Q: What is the starting design, and how does it sit on its target?

A: It is an antibody Fv against a transcription elongation factor GreA/GreB N-terminal domain-containing protein from the Microgenomates group. All structures and outcomes here come from computation rather than measurement.

Target: MTQSEKLEQLQAKLKVAEEKLAKAMKEQGEACGDACDWHDNNVYDLATSPTNTYQVFVDDLMREIRDLQKSK

Starting Fv: VH: EVQLVESGGGVVQPGRSLRLSCAASGFTFSEFNMHWVRQAPGKGPEWVAVISHDGGETHSADSVKGRFTISRDNSFNTLYLQMNSLGPEDTAVYYCARQEYNSPDILDNPILAFWGQGTLVTVSS VL: QSVLTQPPSVSGAPGQRVTISCTGSSSNIGGGEDVHWYQQLPGRAPKLLIFDDILQPSGVPDRFSGSKSGTSASLAITGLQTEDEAYYYCQSLDKSLNEVVFGGGTKVTVL

The two are predicted to dock like this:
Amino acid sequence: MTQSEKLEQLQAKLKVAEEKLAKAMKEQGEACGDACDWHDNNVYDLATSPTNTYQVFVDDLMREIRDLQKSK
Amino acid sequence: EVQLVESGGGVVQPGRSLRLSCAASGFTFSEFNMHWVRQAPGKGPEWVAVISHDGGETHSADSVKGRFTISRDNSFNTLYLQMNSLGPEDTAVYYCARQEYNSPDILDNPILAFWGQGTLVTVSS
Amino acid sequence: QSVLTQPPSVSGAPGQRVTISCTGSSSNIGGGEDVHWYQQLPGRAPKLLIFDDILQPSGVPDRFSGSKSGTSASLAITGLQTEDEAYYYCQSLDKSLNEVVFGGGTKVTVL
């Protein structure tokens, strides 16, 4: 796989992950509404919540893309 | 470590009942939708049922509706499957699986990243 | 009952590329539902390999890749290795049945 092909693949994955992150953030906001206690309770486990998990995945993909572009 | 351990499988005669348990550890069980998935020998997996994180909603495959009941006890970190009126077509390894990302809709397309080892149910005369 | 259709087997020599198809309908893949893929080694539970059509969990080698078009999805394995010999299953959601659905599975054999 060429560097150009690898980059294109990573960018496609990033786009999908960003779309999923946006959906997760919207759903988290709707689930939490006015009923959530933002200080004391967490309706979602932040370590495993959809928003947190997709955010980590996006960050990892961005780092991988950055590293690939530096290795040239 | 996320761990899921199924138990309660065995050999039973047609028409009998069996209750499966899935003990969860290493995560906050009460925050995750949970699934039962079964796999007959030599076949692909077949989804059985889902239960919401708080136990308030369930949905089951038509093949088991009315016979199987999924439930959970969040104080004991345990998922259950009550199986009534068992027939030979119910012979399978039964897995519990954690849905990786909950959504407001109980029947969303689940990502099943963590599975137990399975428990074998054999229904034979 | 395999709502999603997979070939029963595929094979390749070490280092080759193999692909596994997963064909659905307008009530599942064709309606825009995501496809997830699982690898199952003998005697083991399924292991998530690909999710959301093309994404990989941490620890899954880059030689595994997913794609989706129309009513079908595909899993590709490049640089085929002996440890890739396993059963592979696709999974989606069927809106007509209101059920999670799996393919019947594909055995990958390394020659």

Numbering is sequential along each chain. H: and L: mark the heavy and light chains, and target residues have no prefix.

The light chain's CDR-L2 lies against a helical stretch from Ala12 to Lys20, with L:Asp34 forming a salt bridge to Lys20 and framework residue L:Phe51 meeting Phe57. On the heavy side, CDR-H3 reaches Pro50, Thr53 and Tyr54, while CDR-H1 touches Asp45 and Thr48.

Q: What does H:Y101W do?

A: This candidate is predicted to bind far worse. In CDR-H3, H:Tyr101 rests against Pro50, Thr53 and Tyr54, but with tryptophan no reliable pose emerges. The larger ring system may not fit there.

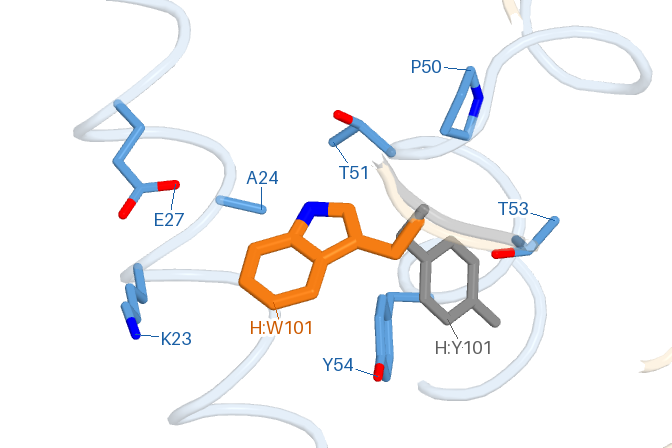
H:Y101W near Pro50, Thr53 and Tyr54, with the old side chain gray, the new one orange and target residues blue. Each close-up shows one of several predicted models, with close polar atoms joined by dashes; the discussion ignores those that don't recur across predictions.

Q: And H:Q99R, in the same loop?

A: It ranks better and becomes the current lead. Neither side chain holds a consistent target contact, so the effect is probably indirect. H:Tyr101 gains a hydrogen bond to Tyr54, H:Asn102 pairs backbone to backbone with Thr48, and H:Glu31 reaches Thr48. Meanwhile H:Pro104 leaves Glu27, and L:Asp62 no longer sits near the like-charged Glu64.

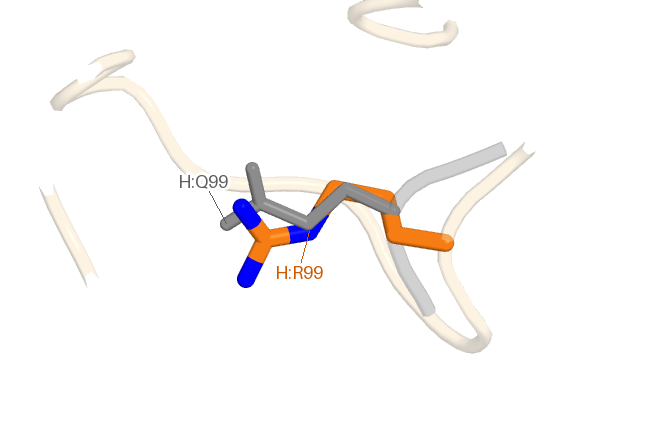
H:Q99R, with no target residue close enough to draw.

Q: How does L:L55D fare?

A: It underperforms badly in silico. L:Leu55 in CDR-L2 lies against Lys13 and Val16, and aspartate leaves the placement uncertain. Despite the nearby lysine, this spot seems to need nonpolar contact.

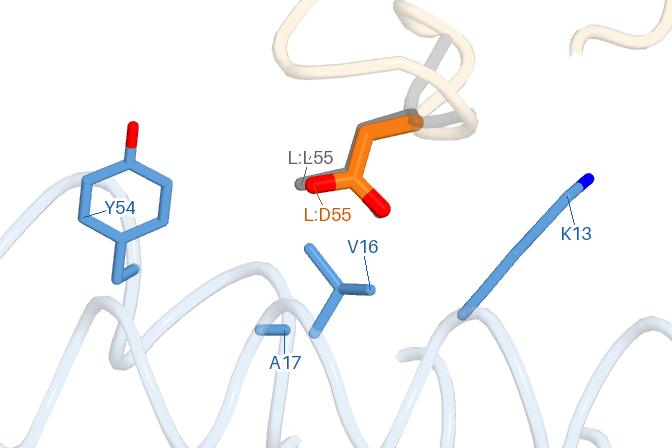
L:L55D laid onto the earlier pose, near Lys13, Val16 and Ala17.

Q: What about the opposite charge, L:L55R?

A: That ranks far worse too. The Fv adopts a different pose, with arginine against Leu68 instead of Lys13 and Val16. Neither charge appears to suit the original site.

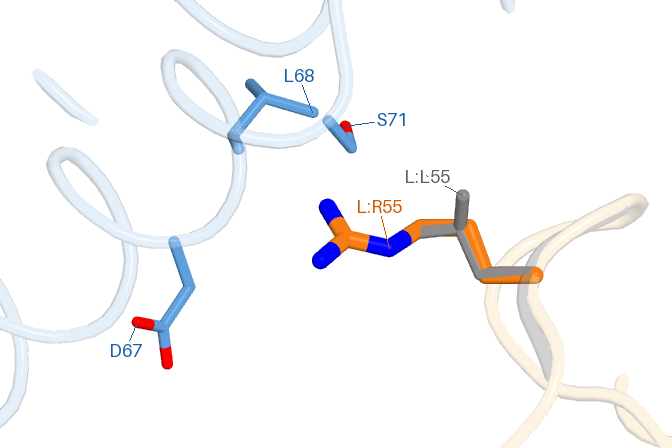
L:L55R near Asp67, Leu68 and Ser71, with the old binder laid onto the new pose.

Q: What happens next door with L:I54L?

A: The ranking is essentially unchanged, so isoleucine stays. Leucine keeps Lys13 and Val16 but loses Ala12, suggesting that the exact branching matters little here.

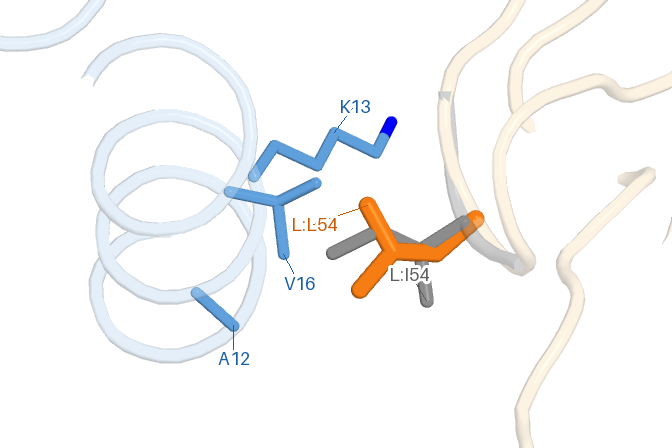
L:I54L beside Ala12, Lys13 and Val16.

Q: And L:L55S?

A: Predicted binding is much worse, and no dependable pose remains. Serine is small and polar, and presumably cannot cover Lys13 and Val16 as leucine does.

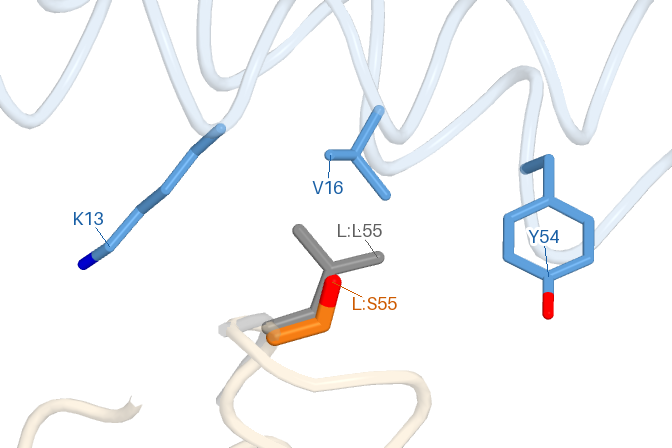
L:L55S laid onto the earlier pose, near Lys13, Val16 and Tyr54.

Q: What comes of H:E100M in CDR-H3?

A: It outperforms the current lead in silico and replaces it. Glutamate only grazes Thr53, whereas methionine settles against it. An uncharged, hydrophobic chain probably suits the threonine's methyl group better than a carboxylate does.

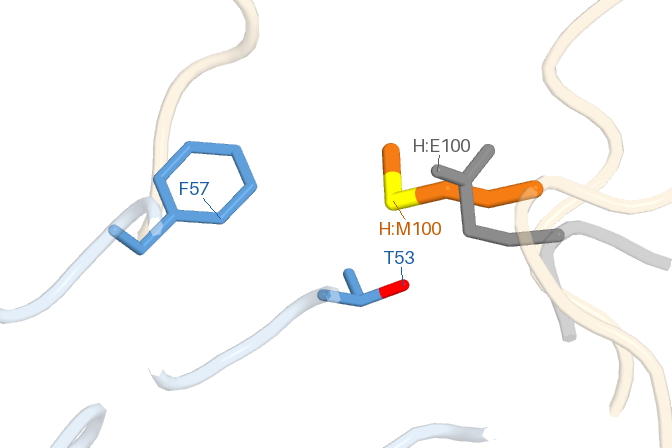
H:E100M beside Thr53 and Phe57.

Q: How about L:D34W in CDR-L1?

A: It ranks about level and is not kept. The salt bridge to Lys20 gives way to tryptophan lying against Val16 and Lys20. Lysine offers both a charged tip and a hydrocarbon stem, so one interaction may compensate for the other.

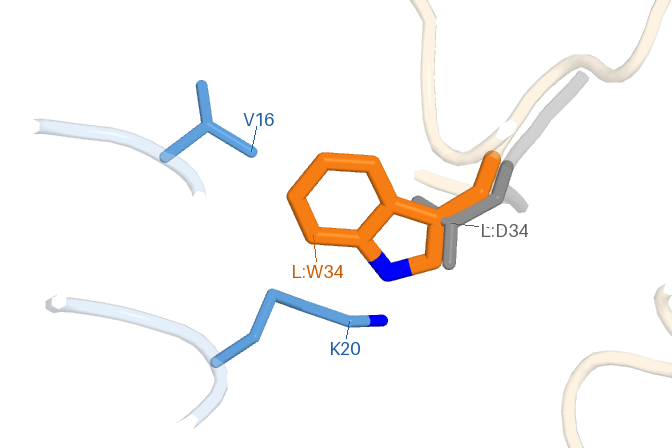
L:D34W beside Val16 and Lys20.

Q: What does L:D52E change?

A: This candidate is predicted to bind worse. In CDR-L2, L:Asp52 touches Lys20 and hydrogen-bonds to Tyr54. Glutamate keeps both and adds a salt bridge to Lys20, but H:Met100 loses Thr53. The extra length may nudge the interface out of register.

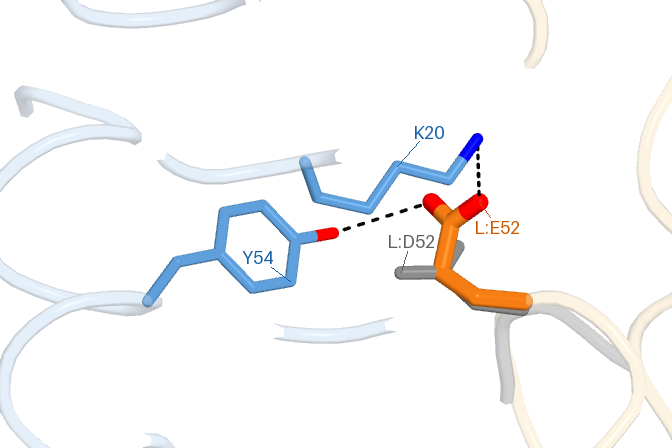
L:D52E with Lys20 and Tyr54.

Q: And H:M100L?

A: There is no real difference in rank, and methionine remains. Leucine also rests on Thr53, consistent with this position favoring hydrophobic character over a particular shape.

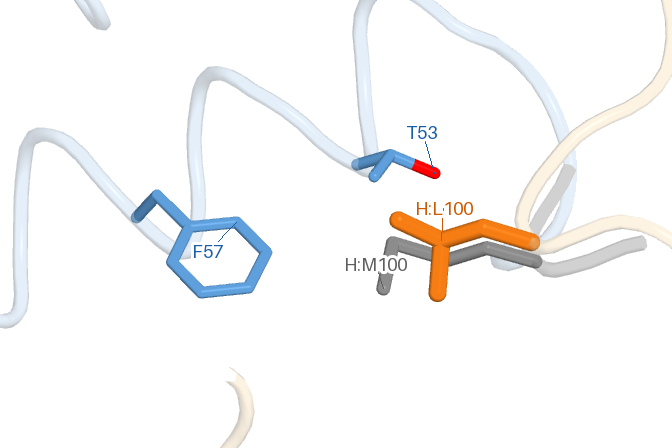
H:M100L beside Thr53 and Phe57.

Q: What about the framework mutation L:F51Y?

A: It ranks far below the current lead. Both rings lie against Phe57, so the contacts do not explain the drop. The added hydroxyl may be crowded or lack a partner.

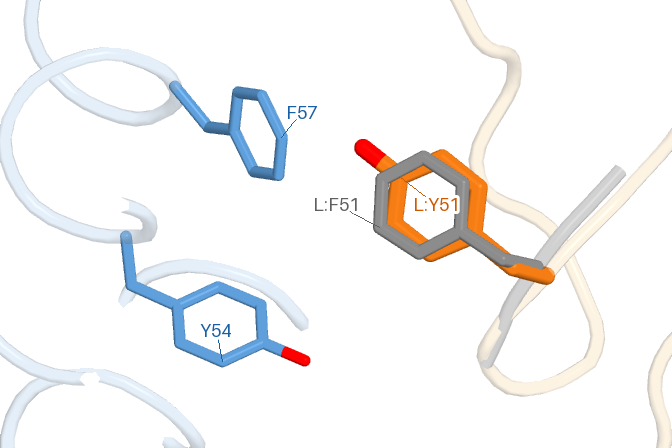
L:F51Y near Tyr54 and Phe57.

Q: How does H:Y101G turn out?

A: It underperforms by a wide margin in silico, with no trustworthy pose. Glycine removes the ring that covers Pro50, Thr53 and Tyr54, along with the hydrogen bond to Tyr54. Taken with tryptophan, this suggests a site closely matched to tyrosine.

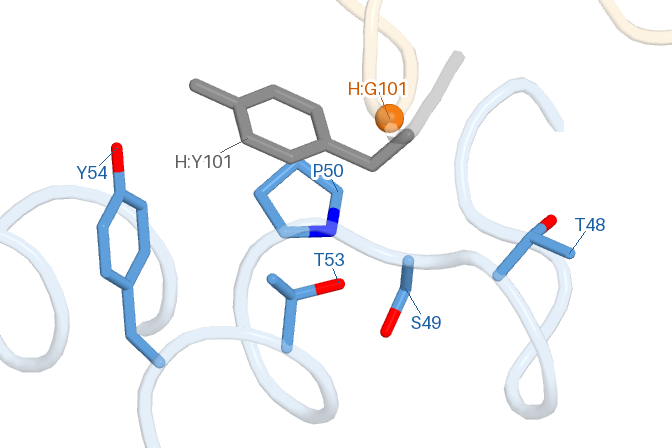
H:Y101G near Thr48, Pro50, Thr53 and Tyr54.

Q: And L:D52M?

A: The candidate ranks much worse and has no well-defined pose. Methionine lacks the carboxylate that bonds to Tyr54 and complements Lys20. Since glutamate also falls short, both charge and short reach seem to matter.

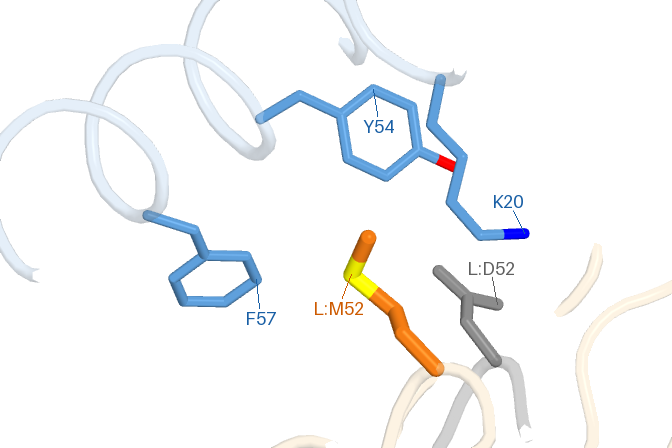
L:D52M near Lys20, Tyr54 and Phe57.

Q: What about H:P104Y+L:Q56W together?

A: The pair is predicted to bind worse. In CDR-H3, H:Pro104 touches Tyr44, while its replacement meets Ala31. In CDR-L2, tryptophan trades glutamine's hydrogen bond to Lys13 for packing against Gln9 and Lys13. H:Glu31 also loses Thr48, and L:Ile54 loses Ala12. The added bulk may disturb the fit, but neither mutation can be blamed individually.

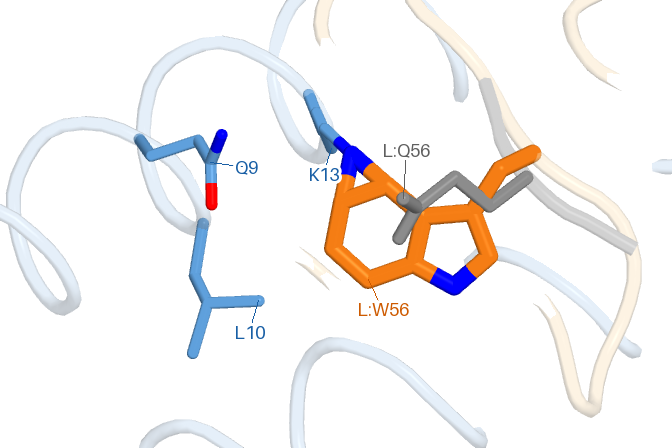
L:Q56W near Gln9, Leu10 and Lys13.

Q: What does L:L55N give?

A: A far worse rank, with no convincing pose. Leucine covers Lys13, Val16 and Ala17 in the current lead. Asparagine is similar in size but polar, which points to hydrophobicity as what all the replacements here lack.

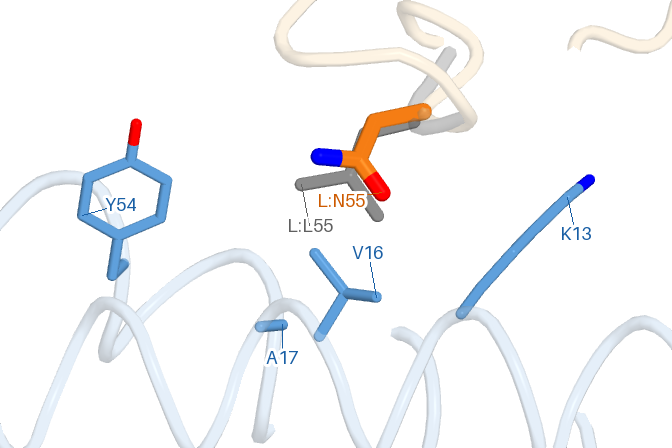
L:L55N laid onto the earlier pose, near Lys13, Val16 and Ala17.

Q: And H:I111L in CDR-H3?

A: It performs about the same in silico and is set aside. Either side chain only brushes Tyr54. H:Glu31 shifts from Thr48 to Asp45, H:Asn102 gains a hydrogen bond to Thr48, and H:Asp108 forms a salt bridge with Lys23, all without a net predicted benefit.

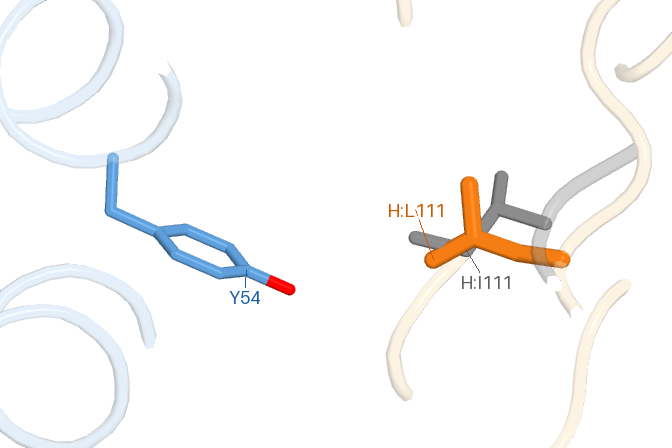
H:I111L beside Tyr54.

Q: How does H:F32L+H:D108E do?

A: It ranks better and becomes the current lead. In CDR-H1, leucine lies against Thr48 just as phenylalanine does, and neither acid at H:108 in CDR-H3 has a stable target contact. H:Glu31 moves from Thr48 to Asp45, but that shift also accompanies H:I111L without a gain. The contacts leave the improvement unexplained, and the credit cannot be divided.

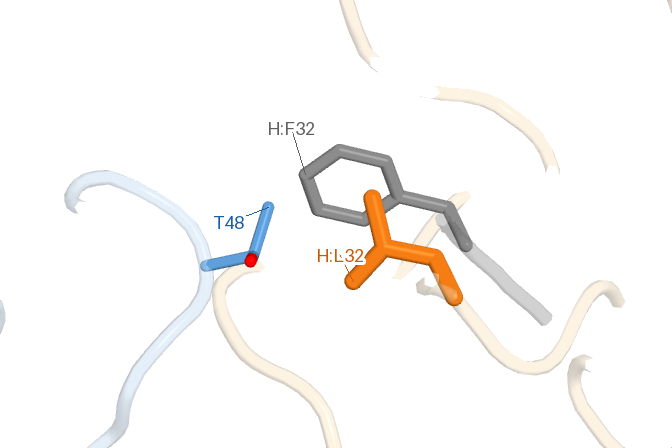
H:F32L beside Thr48.

Q: Which design is best overall?

A: The one carrying H:Q99R+H:E100M+H:F32L+H:D108E, with the light chain unchanged. It is predicted to bind far better than the start, and its interface is modelled with confidence.

Final Fv: VH: EVQLVESGGGVVQPGRSLRLSCAASGFTFSELNMHWVRQAPGKGPEWVAVISHDGGETHSADSVKGRFTISRDNSFNTLYLQMNSLGPEDTAVYYCARRMYNSPDILENPILAFWGQGTLVTVSS VL: QSVLTQPPSVSGAPGQRVTISCTGSSSNIGGGEDVHWYQQLPGRAPKLLIFDDILQPSGVPDRFSGSKSGTSASLAITGLQTEDEAYYYCQSLDKSLNEVVFGGGTKVTVL

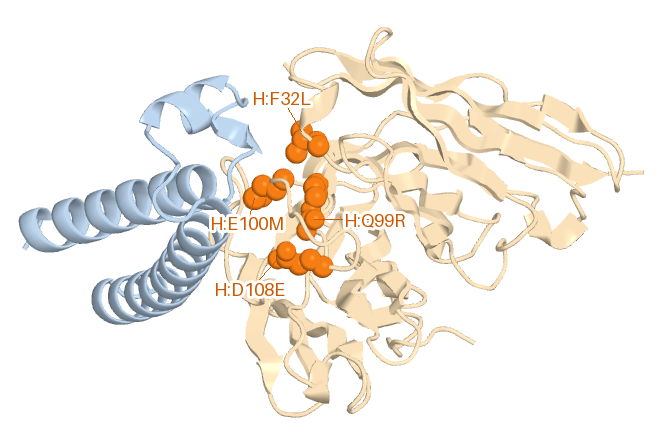
The whole final complex, with the target pale blue, the binder pale orange and side chains that differ from the start as orange spheres.

Q: So what does this target want from a binder?

A: The predictions favor nonpolar cover on its helices, with a few well-placed polar groups. That means leucine at L:55 against Lys13, Val16 and Ala17, phenylalanine at L:51 against Phe57, and tyrosine at H:101 across Pro50, Thr53 and Tyr54. They also favor a short acid at L:52, which in the final model bonds to both Lys20 and Tyr54.

Other positions allow some choice: methionine or leucine at H:100, isoleucine or leucine at L:54, and aspartate or tryptophan at L:34. Arginine is preferred at H:99, apparently acting indirectly, and the final model has H:Glu31 and H:Asn102 bonded to the backbone of the loop at Tyr44, Asp45 and Thr48.

The predictions argue against polar or charged residues at L:55, a hydroxyl at L:51, longer side chains at L:52, and tryptophan or glycine at H:101.